User: The target is the YadA-like C-terminal membrane anchor protein of a Morganellaceae trimeric autotransporter adhesin: MHSAIDDSRKQAVSSGQQYTNARFTELEASMNGRFNSVEQQMNKNADRANAGIASVAAMANIPYTDNTRFSVGLGAGNYHNGNAVAFGGQLRMENNVNLRTSVSWNSEDSAVYGAGVAFGF

The starting binder is an antibody Fv: VH: EVQLVESGGGLVQPGRSLTLSCGASGFPFPSLQEHWVRQAPGKGLEWVSGIHIPLAKTGYADSVKGRFIISRDNAKNSLYLHMRSLTAEDTALYYCAKHVPTFTRGPGGLDYWGQGTLVTVSS VL: QSVLTQPPSVSAAPGQKVAISCSGSTSIFKKNKVSWYQQFPGTAPKLLLYDYDKRPSGIPDRFSGSKSGTSATLGITGLQTGDEAVYFCSTGNIMDPYVLFGGGTKLTVL

Folding the sequences together gives this model.
Amino acid sequence: MHSAIDDSRKQAVSSGQQYTNARFTELEASMNGRFNSVEQQMNKNADRANAGIASVAAMANIPYTDNTRFSVGLGAGNYHNGNAVAFGGQLRMENNVNLRTSVSWNSEDSAVYGAGVAFGF
Amino acid sequence: EVQLVESGGGLVQPGRSLTLSCGASGFPFPSLQEHWVRQAPGKGLEWVSGIHIPLAKTGYADSVKGRFIISRDNAKNSLYLHMRSLTAEDTALYYCAKHVPTFTRGPGGLDYWGQGTLVTVSS
Amino acid sequence: QSVLTQPPSVSAAPGQKVAISCSGSTSIFKKNKVSWYQQFPGTAPKLLLYDYDKRPSGIPDRFSGSKSGTSATLGITGLQTGDEAVYFCSTGNIMDPYVLFGGGTKLTVL
């Protein structure tokens, strides 16, 4: 047979446990949400980096001709889950100057541009 | 100046074969992708087959897979569609279409279309 | 399999505006971009928009596009009788040769 004091003490402990469990559940949900958000941002950043590397690979592999004044070409590249295509032009000038410009579009919907010049001797 | 000209269409019996060709001239830039798209009389557009040129990948609509083969002759700058086991459902105007990128225009959509070659499959 | 859904027809008066929808599955719209084509009777289709909202050279700015979720929309303002045609949406991808067309929408200018 419980006294009125014993009943009050048991109810106070149960209420304290219920409050503590609710706060712990709230903290756990908040922490999991923050970890999920960081993981999603990390994956997005990795996808962008992979796509950028794929773009550079595509631009680097455009097989310009070496016996014409002007040439255009296409390239493609892959790096992990990043994919890209590239389009470029080369102008060979008579004074031993060679100009290139190119653009690439990748799996993260971004464009990458490049240009270069060479001087022959 | 820029021209796509399809040819090889005609009247053919069911079960027979036909090869369509598409000649390209006047293009200042290379194609990224080249495609065959057909349109039955009074109907909408149906993609048939395509080729991704830098990646050397081909694709086919389910309705033609195993019966049609897309191919390309780089020296002639020509696109082909080899069609086997033709049925009445293959009756359509066949277009060739190209995706050609530029420095300022990204690779999207089919920029250039021919006028089509008619294939009629009938007994 | 995968389907792009367009209304069969739309109509409006000259000078007004109209919107043509194109909807499909989540997987199609995650992987692919939408283009729009205009086709007059007896002629080949003409590219009107690509990548949802980009106009090729020579397309007037009264043609516009947008994306919302798994739907793309072609908007035409200042309607002219010369805009009466069939409009197709299409999906495609820069890395593979697969293309899908919608059923087409006939625009009537009353």

Where does it sit?

Expert: On a largely hydrophobic face of the target's strands, including Leu74, Val85, Phe87 and Trp105. The heavy chain (HC) loops cover most of it, while the light chain (LC) reaches target Asn83, Asn106 and Asp109. Numbering is sequential along each chain, not an antibody scheme. All structures and binding outcomes here are predicted, not measured.

User: The first step pairs HC H52I with HC P101M. His52 grazes target Val85, and Pro101 rests on target Phe87 and Trp105. Can this variant out-bind the start?

Expert: No, it is predicted to roughly tie, so the start remains the parent sequence. Met101 adds target Leu74, but Ile52 makes no lasting contact and HC Phe103 loses target Ser102. Gains and losses may cancel.

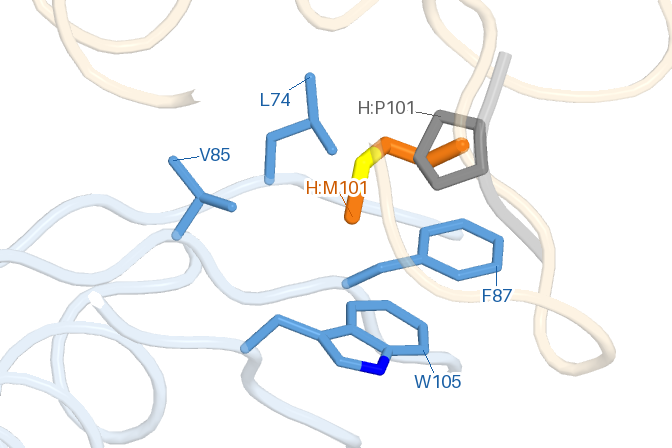
HC P101M, with the old side chain gray, the new one orange, and target Leu74, Val85, Phe87 and Trp105 blue. Each close-up shows one of several predicted models, with close polar atoms joined by dashes; the discussion ignores those that don't recur across predictions.

User: HC Leu32, in CDR-H1, leans on target Val85. Is the L32Y variant a weaker or stronger partner?

Expert: Much weaker, the prediction suggests, and the swap is dropped. No reliable pose emerges; perhaps tyrosine is too bulky for leucine's space.

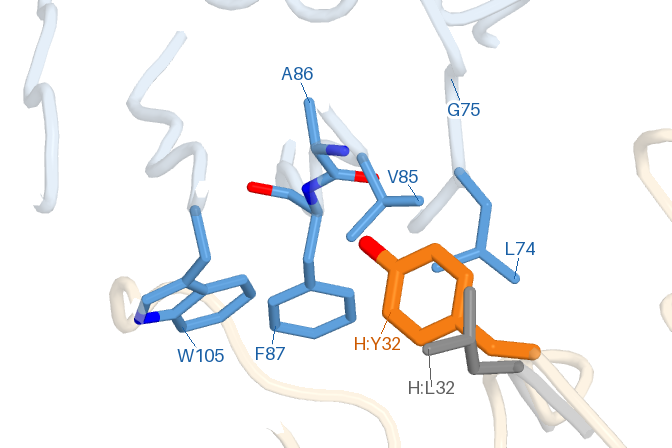
HC L32Y overlaid on the earlier pose, with target Leu74, Gly75, Val85, Ala86, Phe87 and Trp105.

User: HC Thr102 brushes target Phe87, Val103 and Trp105, while LC Gly92 has no stable contact. True or false: HC T102V with LC G92S would favor binding.

Expert: True, as modelled, and both join the parent sequence. Val102 only skims target Trp105, and Ser92 stays unengaged. Elsewhere, HC Pro54 gains target Val85, HC Leu55 loses target Ala76, and target Asn106 passes from LC Ile94 to LC Met95. These contacts don't clearly explain the gain, and neither swap can claim it alone.

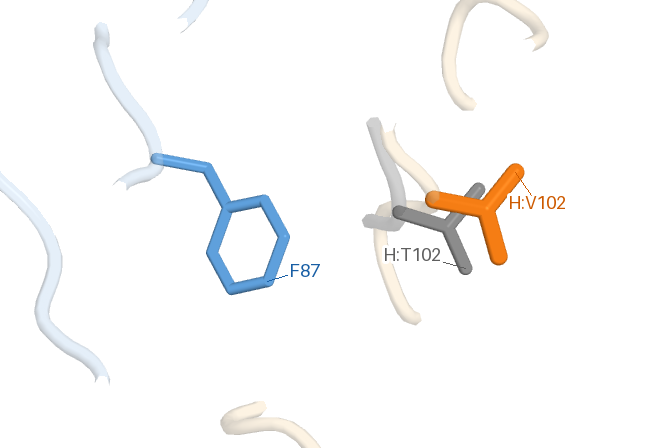
HC T102V beside target Phe87.

User: HC Phe29 lies against target Val72 and Phe87, and HC Pro101 against target Phe87 and Trp105. Does F29P with P101S sacrifice binding strength?

Expert: Yes, a great deal of predicted strength, so neither is kept. The variant cannot be placed with confidence. Proline may distort CDR-H1, or polar serine may suit the aromatic patch poorly.

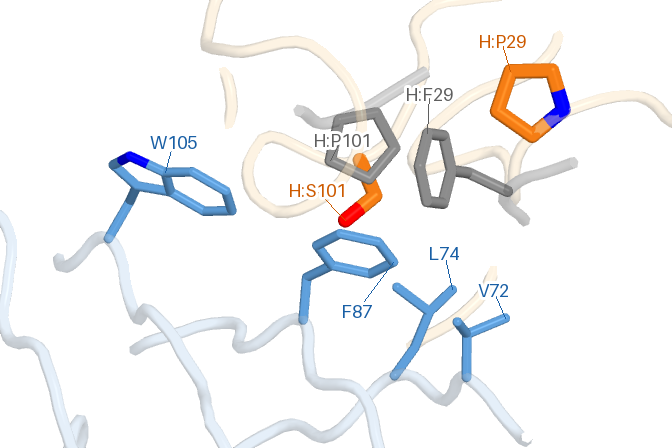
HC P101S and F29P overlaid on the earlier pose, with target Val72, Leu74, Phe87 and Trp105.

User: HC Pro30 touches target Leu74 and Phe87. LC Met95 meets target Asn83, Ala84, Val85, Asn106 and Ser107. Do P30I and M95F make this a weaker binder?

Expert: No, a stronger one by prediction, and both carry forward. Ile30 lies along target Val72, Gly73 and Leu74, while Phe95 keeps methionine's partners. HC Leu55 regains target Ala76, though HC Phe29 leaves target Val72 and Phe87, and HC Pro54 leaves target Val85. Isoleucine's reach or the flat ring may cover the strands better.

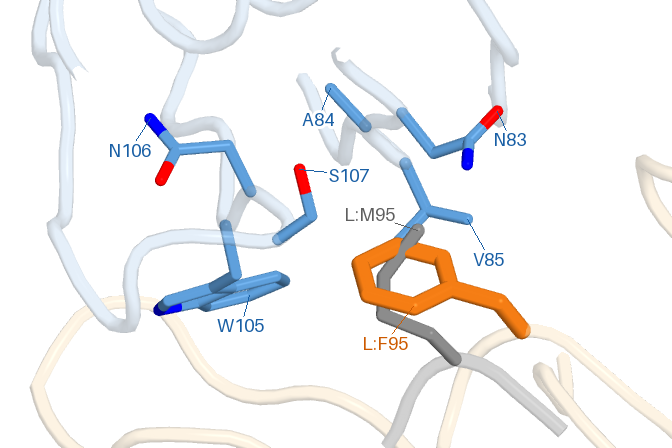
LC M95F among target Asn83, Ala84, Val85, Trp105, Asn106 and Ser107.

User: HC Pro54 sits on target Leu74, and LC Phe95 on the patch just described. How does P54S with F95L stack up against the parent sequence?

Expert: Far behind it in computed binding, and the pair is discarded. With no trustworthy pose, the cause is uncertain: serine may loosen CDR-H2, or leucine may cover less than the ring.

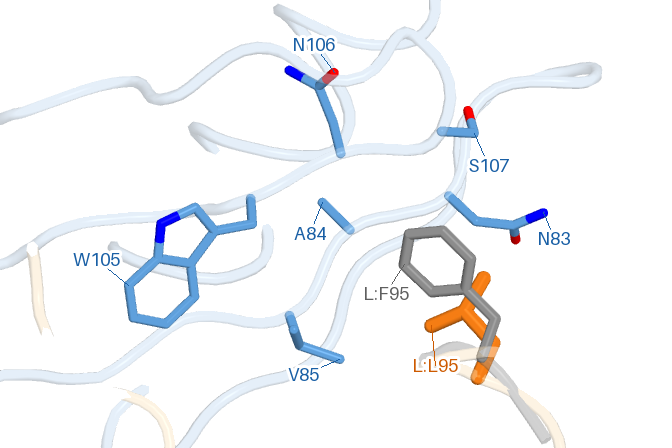
LC F95L overlaid on the earlier pose, with target Asn83, Ala84, Val85, Trp105, Asn106 and Ser107.

User: HC P54Y alone replaces that proline on target Leu74. Can it out-bind the parent sequence?

Expert: No, it is predicted to fall far short, so proline stays. No convincing bound arrangement appears. A large aromatic ring may not fit this close to the strand.

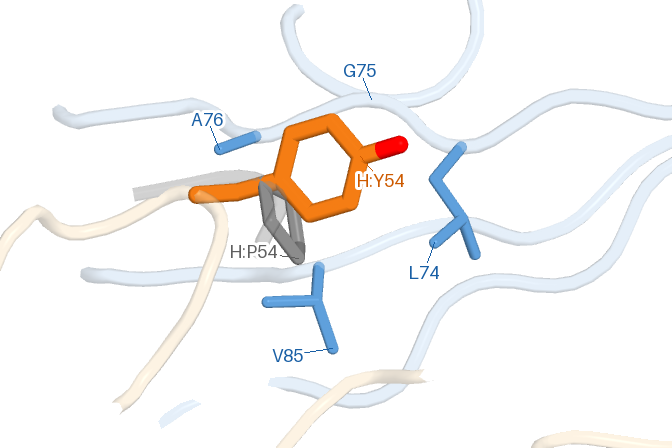
HC P54Y near target Leu74, Gly75, Ala76 and Val85.

User: HC Phe103 spans target Phe87, Gly88, Thr101, Ser102 and Val103, and LC Phe95 covers the patch around target Ala84. Is the F103I plus F95V variant a weaker or stronger partner?

Expert: Far weaker, it appears from the modelling, and both rings stay. There is no dependable pose. Short, beta-branched side chains probably cover less surface, though either swap could be responsible.

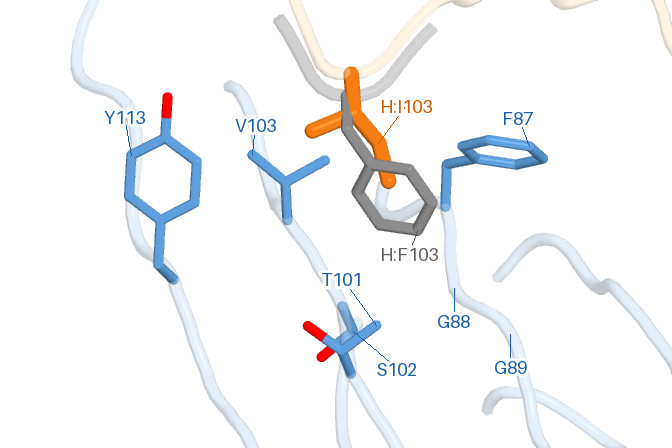
HC F103I with target Phe87, Gly88, Gly89, Thr101, Ser102, Val103 and Tyr113.

User: True or false: HC F103M alone, replacing that ring between target Phe87 and Val103, would favor binding.

Expert: False; predicted binding is about the same, and the parent sequence stands. Met103 loses target Gly88, keeps the other partners and adds a backbone hydrogen bond to target Tyr113. A long, flexible hydrophobe can apparently substitute for the ring.

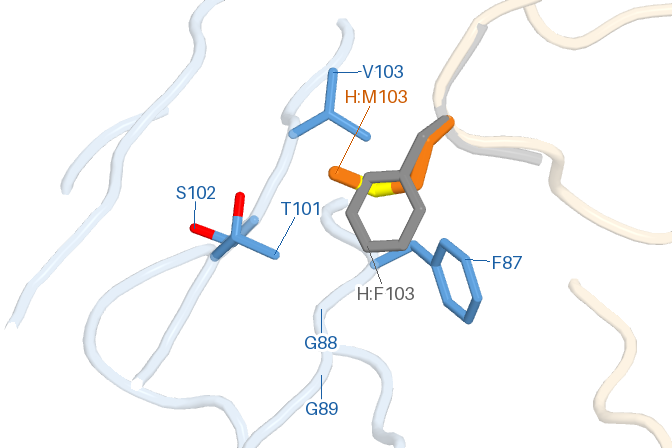
HC F103M with target Phe87, Gly88, Gly89, Thr101, Ser102 and Val103.

User: This step combines HC F103L, on the same patch, with HC P107L, where proline rests on target Trp105. Does it sacrifice binding strength?

Expert: Yes, computed strength drops, and the pair is left behind. Leu107 still meets target Trp105, but Leu103 holds only target Phe87 and Val103. That smaller footprint is a plausible cause, although P107L may contribute.

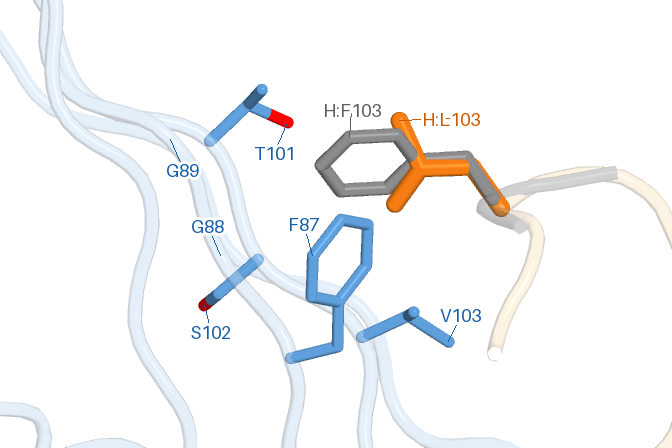
HC F103L with target Phe87, Gly88, Gly89, Thr101, Ser102 and Val103.

User: HC Pro107 touches target Trp105, and LC Lys33 forms a salt bridge with target Asp109. Do P107G and K33T make this a weaker binder?

Expert: Yes, weaker as modelled, so neither is adopted. Gly107 and Thr33 both lack steady contact. Losing the packing against tryptophan, the charge pair, or both likely explains it.

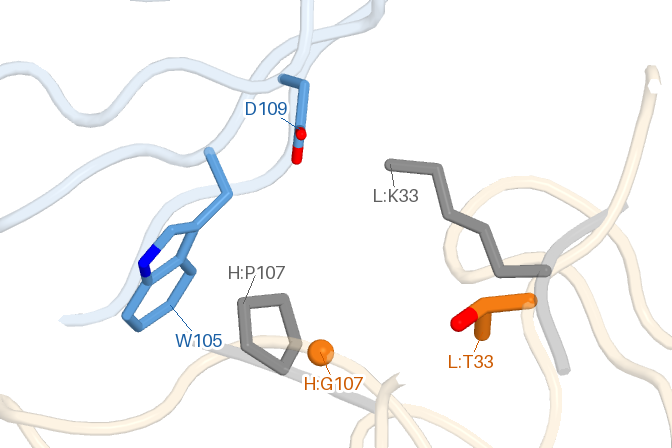
HC P107G and LC K33T with target Trp105 and Asp109.

User: HC Pro54 meets target Leu74, and HC Phe103 the patch beside target Phe87. How does P54L with F103E stack up against the parent sequence?

Expert: Behind it in predicted binding, so the parent sequence holds. Leu54 spreads over target Leu74, Gly75, Ala76 and Val85, but Glu103 disengages. Target Phe87 trades HC Pro101 for HC Val102, while HC Leu32 and Leu55 lose target Val85 and Ala76, respectively. A charge probably suits the Phe87 patch poorly, though leucine's own effect is unresolved.

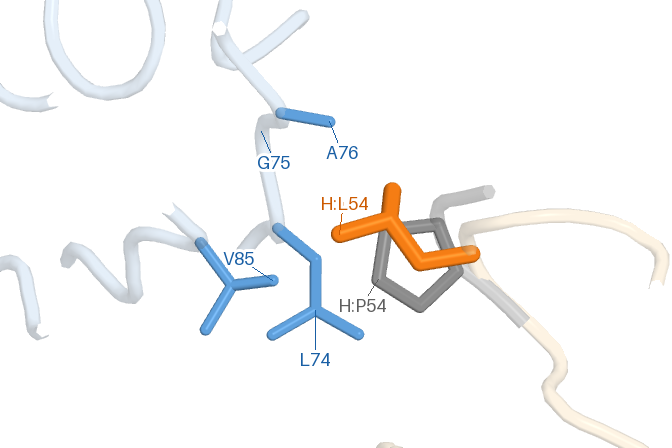
HC P54L with target Leu74, Gly75, Ala76 and Val85.

User: HC Leu55 touches target Ala76. Can the L55Y variant out-bind the parent sequence?

Expert: No, the prediction is about even, and leucine stays. Tyr55 contacts target Ala76, Gly77 and Val85 and hydrogen-bonds to the backbone of target Gly77 and Ala84; HC Pro54 also gains target Val85. The new bonds may only repay the cost of displacing water.

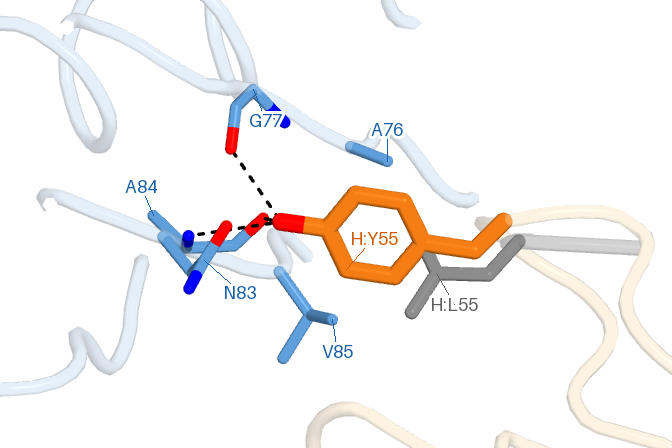
HC L55Y with target Ala76, Gly77, Asn83, Ala84 and Val85.

User: HC Pro101 lies on target Phe87 and Trp105. Does P101L sacrifice binding strength?

Expert: No, predicted strength improves, and the swap is kept. Leu101 meets the same aromatic pair, while LC Ile94 gains target Val85 and HC Ile30 loses target Gly73. Leucine may fit the rings more snugly. Shape seems to matter beyond hydrophobicity, since methionine only ties, albeit alongside H52I.

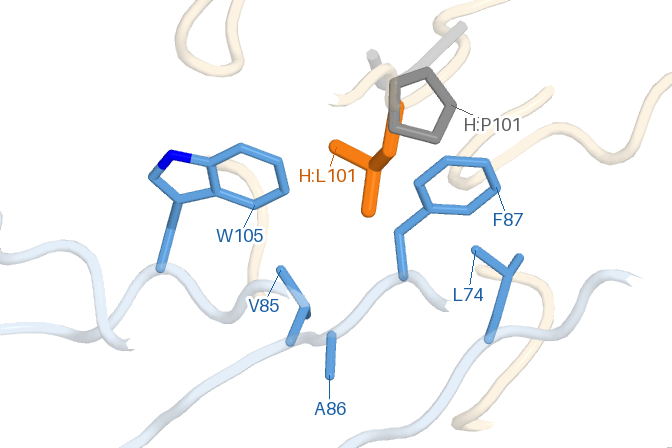
HC P101L with target Leu74, Val85, Ala86, Phe87 and Trp105.

User: Which design comes out best overall?

Expert: The one carrying HC P30I, P101L and T102V with LC G92S and M95F. It is predicted to bind far better than the start, with moderate confidence in its interface: VH: EVQLVESGGGLVQPGRSLTLSCGASGFPFISLQEHWVRQAPGKGLEWVSGIHIPLAKTGYADSVKGRFIISRDNAKNSLYLHMRSLTAEDTALYYCAKHVLVFTRGPGGLDYWGQGTLVTVSS VL: QSVLTQPPSVSAAPGQKVAISCSGSTSIFKKNKVSWYQQFPGTAPKLLLYDYDKRPSGIPDRFSGSKSGTSATLGITGLQTGDEAVYFCSTSNIFDPYVLFGGGTKLTVL

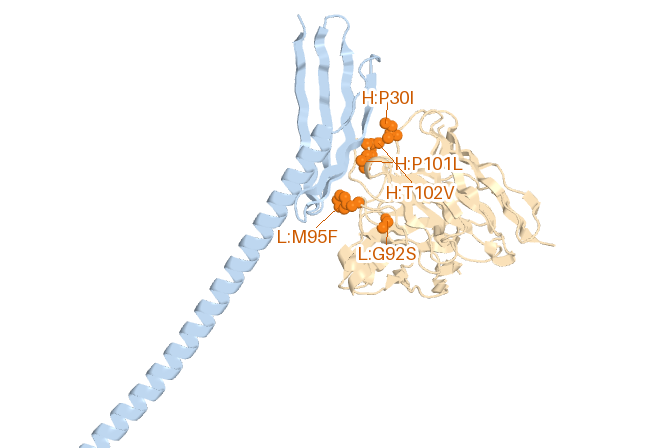
The whole final complex, with the target pale blue, the binder pale orange and side chains that differ from the start as orange spheres.

User: What does this target want from a binder?

Expert: The predictions favor well-fitted hydrophobic cover across its strands. In CDR-H3, that means HC Leu101 on target Phe87 and Trp105, HC Pro107 on target Trp105, and phenylalanine or methionine at HC 103, reaching from target Phe87 to Thr101. Aliphatic HC Ile30, Leu32, Ile53, Pro54 and Leu55 cover target Val72, Leu74, Ala76 and Val85, with tyrosine tolerated at HC 55. The favored LC puts Ile94 on target Val85, Phe95 between target Asn83 and Ser107, and positively charged Lys33 by target Asp109.

They most clearly disfavor tyrosine at HC 32 or 54. Paired swaps also argue, less directly, against shorter or charged side chains at HC 103, smaller aliphatics at LC 95, serine at HC 54 or 101, proline at HC 29, and removing HC Pro107 and LC Lys33 together.